The target was the biotin carboxyl carrier protein subunit of acetyl-CoA carboxylase from an Acidobacteriota bacterium, the subunit that ferries biotin between the enzyme's active sites. The binding site spanned several strands and their neighbouring loops, with methionines, prolines and arginines along its surface.

Target sequence: MGAPGQRRWNRPGAAAAGAAGPQRITAPMPGKVLKVLVAAGESVEERQGLVVVEAMKMENELRAPRAGRVREVHVQEGAPVESGRLLVVLD

The starting binder was a three-helix miniprotein of 67 residues: GPLSAEERRLLREMRRFARWVDETIAAGEVEYAFEIVEPYYRHWRHRDPELGRHLARLLAKVRRAAQ

Backbone model:
Amino acid sequence: MGAPGQRRWNRPGAAAAGAAGPQRITAPMPGKVLKVLVAAGESVEERQGLVVVEAMKMENELRAPRAGRVREVHVQEGAPVESGRLLVVLD
Amino acid sequence: GPLSAEERRLLREMRRFARWVDETIAAGEVEYAFEIVEPYYRHWRHRDPELGRHLARLLAKVRRAAQ
């Protein structure tokens, strides 16, 4: 998988997780929201599933990059989405 | 020969994905970009060599950004 995971995953600021500003989880490409796995106000752990999208003929579960709290959910199950569509905001 | 409607759609999706990857890297979310691209690469690398090559190039870009 390339360079040791620590170097790729411990960029400046990683040790200060939770101090980073809001994270905007957006749709990578056109597709459809299959499931919404979280609600506003919910605490989430690193890599916890947030939304399942269907695109390029496969399902992909979009996960929290870091632990945090769900601030906003901007989509509903079944919604078509364009690339860049805001789906979830995490604090 | 000419691309099918399905092939044209997948290429448009790939172009949008590539743009999203660039924007995500620019926002400093390189690990997240990797997590999103890698499953698509794993899925397509054995099913469609052309899509697989596009996804491999995206994955390489993300890896370079992580260094």

All structures and binding effects described here were inferred by computation, not observed in experiments. Each design was made from, and compared with, the best one so far, called the template.

## Design 1: Y32Q

Y32, in the binder's second helix, rested against target P65. After Y32Q, the binder showed a predicted loss in affinity relative to the template. The glutamine only grazed target R63, and elsewhere binder E6 lost its salt bridge to target K57. Aromatic rings stack well on proline, and a flexible amide was probably a poor substitute. Y32 stayed.

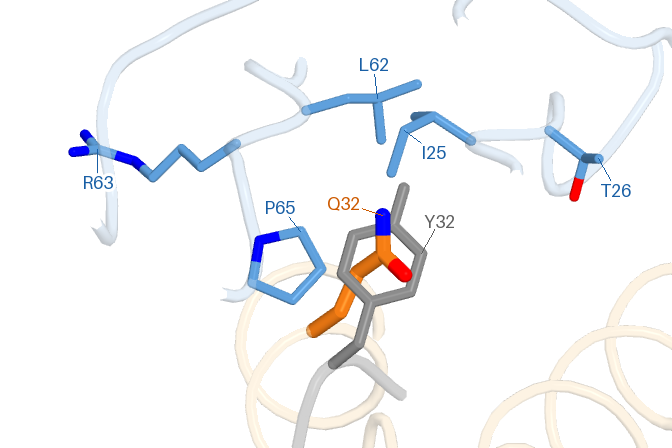
Y32Q, with the old side chain in gray, the new one in orange, and target I25, T26, L62, R63 and P65 in blue. The close-ups each come from a single predicted structure, whose polar contacts are dashed; the text counts only contacts that most of the models share.

## Design 2: E35D

E35, in helix 2, lay against target R47 and formed a salt bridge with it. With E35D, predicted binding stayed put. The shorter aspartate gave up the packing but kept the salt bridge, suggesting that the extra reach of glutamate was dispensable. The template was unchanged.

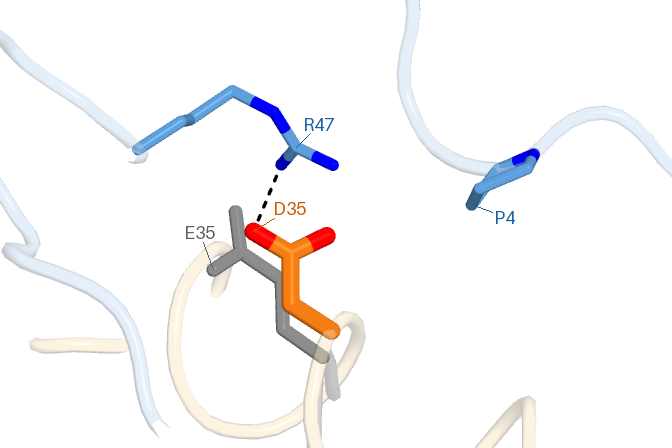
E35D beside target P4 and R47.

## Design 3: E31P

E31, near the start of helix 2, touched target W9. E31P left the binder about as potent as the template in the prediction, and was not kept. Proline made no lasting contact with the target. It often disrupts helices, but is tolerated in their first turn, which may explain why it cost nothing evident here.

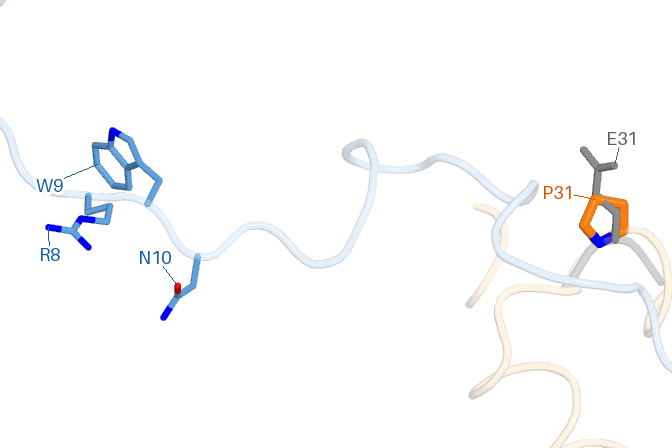
E31P with target R8, W9 and N10.

## Design 4: R16A

R16, in helix 1, leaned on target P30 and S83. The R16A mutation boosted predicted affinity, and this design became the template. Alanine sat against target M29 instead. The arginine had formed no salt bridge with the target, so removing it may have relieved crowding or the cost of partly burying a charge.

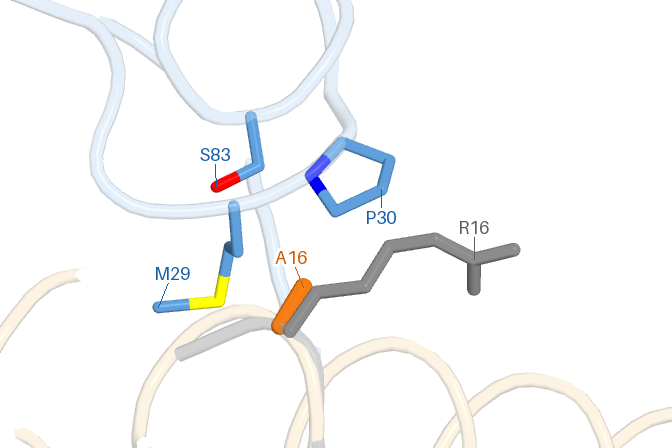
R16A among target M29, P30 and S83.

## Design 5: L51K

L51 reached from helix 3 to target M56. L51K did not appreciably move computed binding, and leucine was retained. Lysine made no steady contact, and binder E6 and L10 lost their holds on target K57 and M56, respectively. Binder M14 now met target M56, perhaps compensating with another nonpolar side chain.

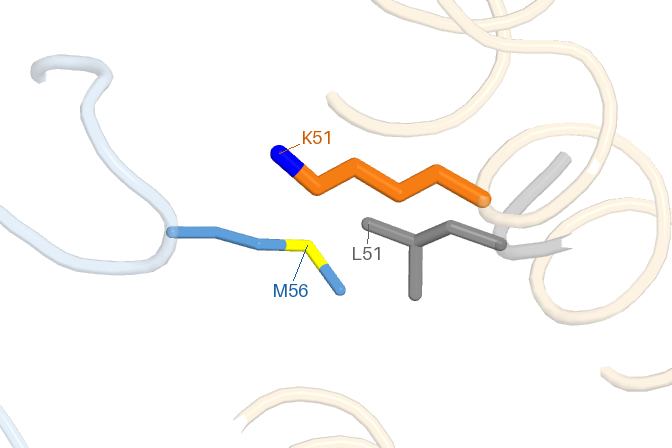
L51K near target M56.

## Design 6: E31M

In the current template, E31 touched target W9 and also formed a salt bridge with target R47. For E31M, modelled binding was steady, and the template stood. Methionine kept neither interaction, which suggested that neither contributed much. Salt bridges exposed to water often gain little over leaving both charges solvated.

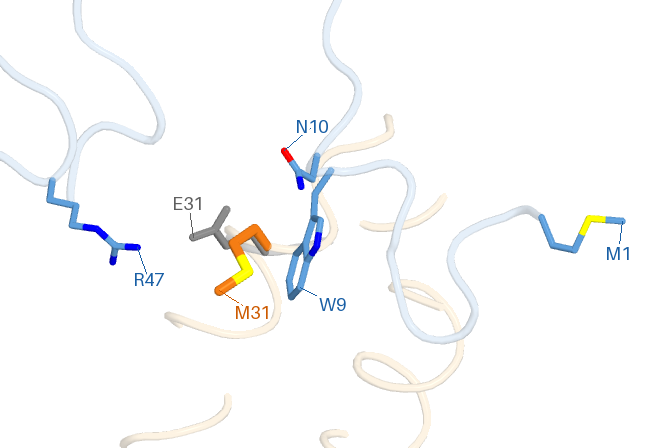
E31M with target M1, W9, N10 and R47.

## Design 7: E13L, W20V and F34I

In helix 1, E13 touched target M56 and hydrogen-bonded to its backbone, while W20 lay on target P28 and hydrogen-bonded to target T26. F34, in helix 2, met target W9. After E13L, W20V and F34I, the binder showed a large loss in predicted affinity, and the mutations were dropped.

The binder shifted on the target. L13 contacted target M29, P30 and M56, V20 still touched target P28 but lacked the hydrogen bond, and I34 had no stable partner. Losing the broad tryptophan ring was a plausible cause, but this design could not separate the three mutations.

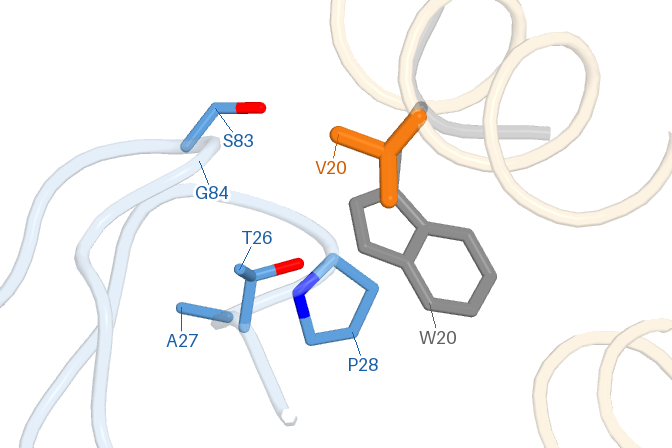
W20V with target T26, A27, P28, S83 and G84.

## Design 8: F17I

F17, in helix 1, covered target P28 and M29. With F17I, computed binding stayed about level, so F17 remained. Isoleucine kept the contact with target M29, and its backbone hydrogen-bonded to that of target P28. A branched hydrophobic side chain apparently served about as well as a ring.

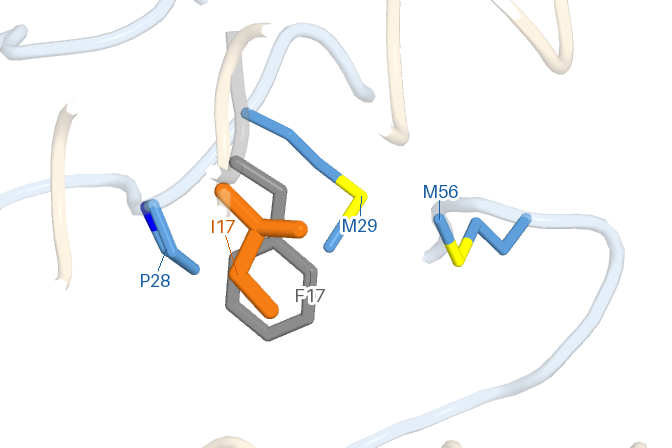
F17I beside target P28, M29 and M56.

## Design 9: E31R

E31R reversed the charge of the glutamate that touched target W9 and paired with target R47. The binder was predicted to be about equally potent, and the template was kept. Arginine formed a salt bridge with target E46 but sat near the like charge of target R47. These effects may have cancelled, although the proline and methionine results pointed more simply to a tolerant position.

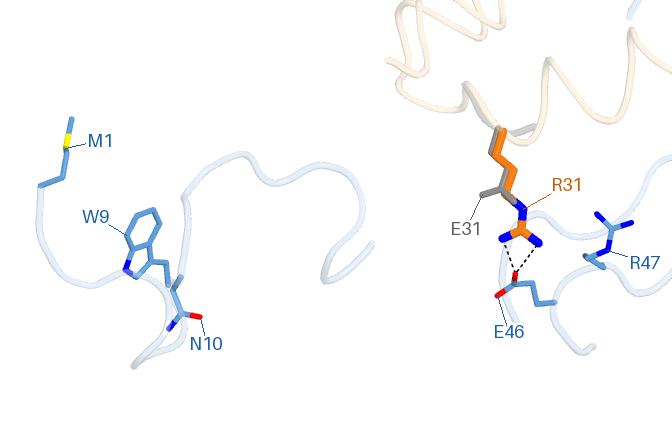
E31R with target W9, N10, E46 and R47.

## Design 10: A65M

A65, near the end of helix 3, had no consistent contact with the target. The A65M mutation left predicted affinity essentially unchanged and was not adopted. The longer methionine reached target W9, but holding a flexible side chain against a loop may have cost as much as the contact returned.

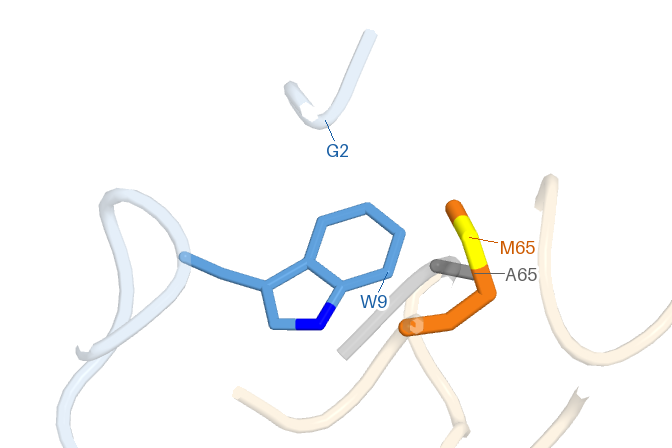
A65M near target G2 and W9.

## Design 11: I36V

I36, in helix 2, pressed against target P28, and its backbone hydrogen-bonded to target N60. I36V improved modelled binding and joined R16A in the template. Valine kept both interactions and added contact with target L62, while binder P39 settled against target N60. Trimming one carbon probably let the helix sit closer to these strands while preserving a hydrophobic face.

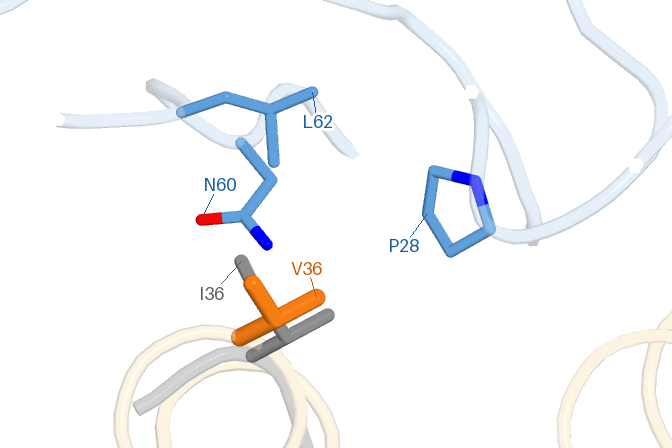
I36V among target P28, N60 and L62.

## Design 12: Y40H

Y40, in helix 2, nestled among target M29, M56, M58 and N60. For Y40H, predicted binding was lower, and the mutation was discarded. Histidine kept those neighbours and hydrogen-bonded to target N60, but binder V36 and P39 lost their interactions with that residue. The smaller, more polar ring may have suited the methionines poorly, despite its new hydrogen bond.

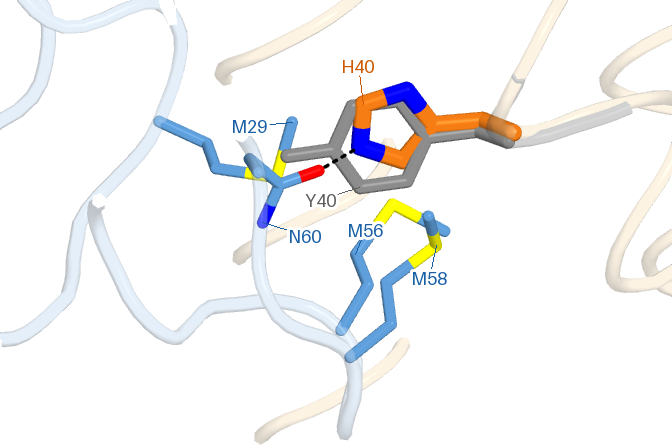
Y40H with target M29, M56, M58 and N60, the old binder overlaid on the new pose.

## Design 13: Y40I

Y40I placed an aliphatic side chain where tyrosine had met the target's methionines and N60. After this mutation, the binder showed predicted parity with the template, which stayed as it was. Isoleucine touched target M56 and M58, and binder W20 and Y32 gained hydrogen bonds to the target backbone at A27 and T26, respectively. Binder V36 and P39 again let go of target N60, so that loss alone was unlikely to explain the histidine result. Hydrophobic character seemed the better explanation.

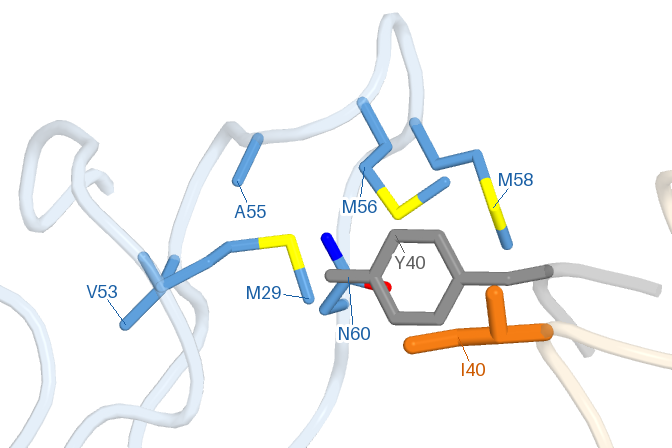
Y40I with target M29, A55, M56, M58 and N60.

## Design 14: E29N, E35D and Y40I

E29, in the loop after helix 1, formed a salt bridge with target R66. E35 paired with target R47, and Y40 lay among the target's methionines and N60. With E29N, E35D and Y40I together, predicted binding went up, and all three entered the template.

N29 only brushed target R24, D35 both touched and paired with target R47, and I40 met target M56 and M58. Binder W20 gained packing and a hydrogen bond at target A27, while binder V36 lost target N60 and L62. E35D and Y40I had each been neutral alone, and E29N was never tried alone, so the gain could have come from E29N or from the combination.

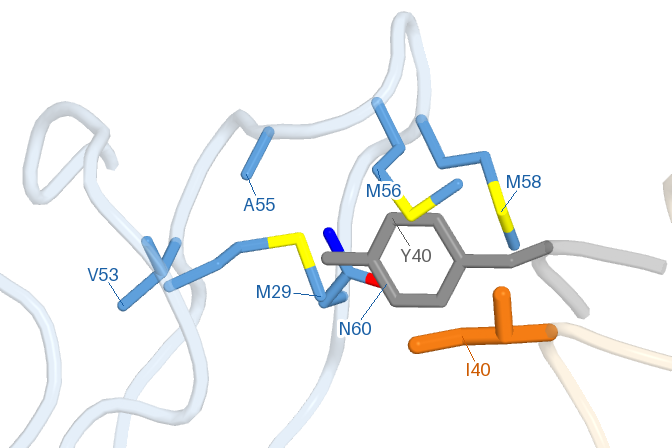
Y40I, one of this design's mutations, with target M29, M56, M58 and N60.

## Design 15: F17M, F34L and W44E

F17 lay over target P28 and M29, F34 now touched target N10, and W44, in helix 2, covered target M56 and K57. F17M, F34L and W44E rendered the binder less potent in the prediction and were set aside.

M17 made only faint contact with its old partners, L34 had no persistent contact, and E44 skimmed target M56 and M58. Binder E6, L10 and E13 also lost interactions with target M56 or K57. Replacing a large ring with a charge beside methionine was a likely liability, though its share could not be isolated.

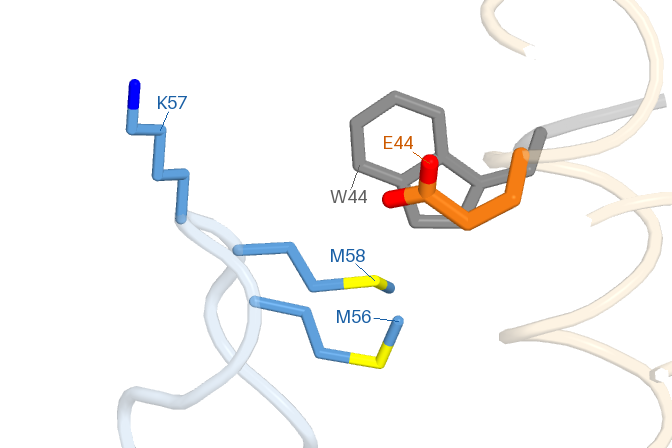
W44E beside target M56, K57 and M58.

## Design 16: W20S

W20 lay across target A27 and P28, hydrogen-bonding to target T26 and the backbone of A27. The W20S mutation severely compromised predicted affinity, so tryptophan stayed. Serine touched target P28 and bonded to its backbone, but the other interactions vanished, as did the packing of binder Y32 against target T26. So small a side chain probably could not replace the indole's broad surface, consistent with the design containing W20V.

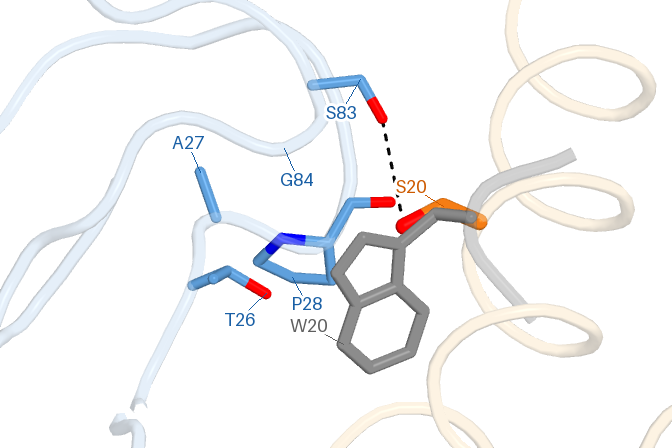
W20S with target T26, A27, P28, S83 and G84.

## Design 17: Y32R

By now Y32 contacted target I25, T26 and P65 and hydrogen-bonded to the backbone of T26. Y32R greatly impaired computed binding and was rejected. Arginine retained only target I25, and the binder moved out of its former position. Together with Y32Q, this suggested that the patch favored a rigid ring over a flexible polar chain.

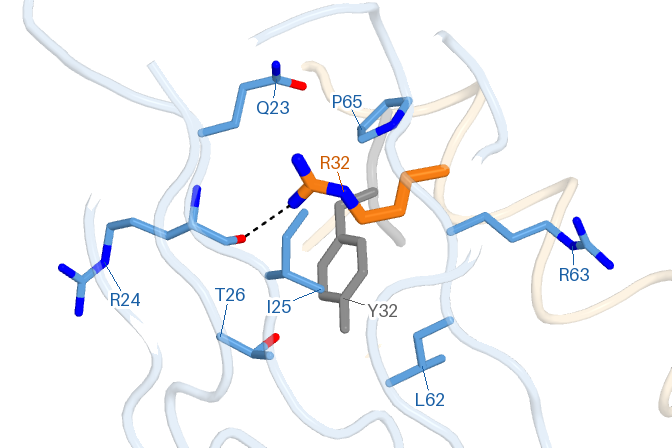
Y32R with target R24, I25, T26, L62, R63 and P65.

## Design 18: E13D, F34L and A66M

E13 touched target M56 and bonded to its backbone, F34 met target N10, and A66, in helix 3, met target W9. For E13D, F34L and A66M together, predicted binding was lower, and the template stood. D13 contacted target P30 instead, while L34 and M66 had no regular partners. Aspartate may have been too short to make the hydrogen bond, but any of the mutations could have contributed.

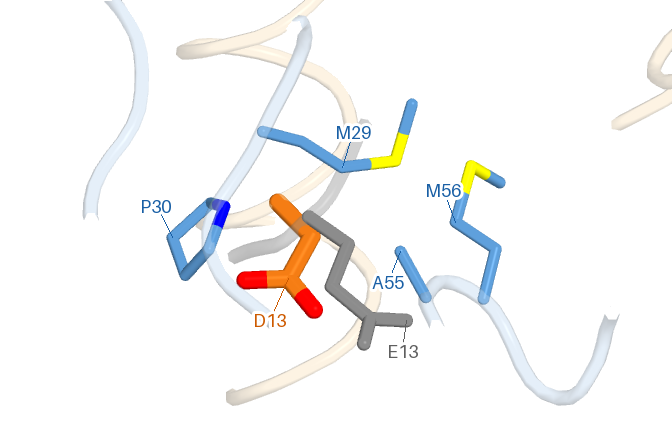
E13D with target M29, P30, A55 and M56.

## The final binder

Design 14 was the best overall, carrying R16A, E29N, E35D, I36V and Y40I. It was predicted to bind far better than the starting binder.

Final sequence: GPLSAEERRLLREMRAFARWVDETIAAGNVEYAFDVVEPIYRHWRHRDPELGRHLARLLAKVRRAAQ

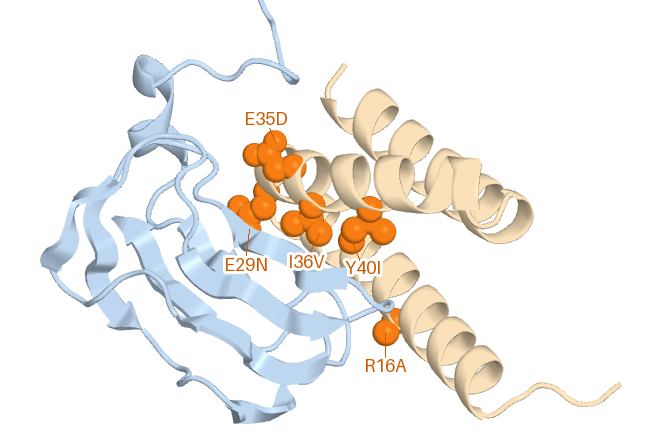
The final complex, with the target in pale blue, the binder in pale orange, and side chains that differ from the start as orange spheres.

## What this target wanted

The predictions most clearly favored aromatic residues at binder positions 20 and 32: tryptophan over target A27 and P28, and tyrosine against target I25, T26 and P65, each combining packing with hydrogen bonding. Nearby, they preferred smaller nonpolar residues, alanine over arginine at 16 and valine over isoleucine at 36.

Facing the target's methionines, they accepted phenylalanine or isoleucine at binder position 17, and tyrosine or isoleucine at 40. Either acidic residue served at 35, opposite target R47. Support for binder E13, N29, F34 and W44 was less certain, because these positions changed only in combinations. Position 31 tolerated varied chemistry, and the single mutations at 51 and 65 made little difference.

The changes to avoid, according to the predictions, were shrinking binder W20, replacing Y32 with a flexible polar side chain, and putting histidine at position 40.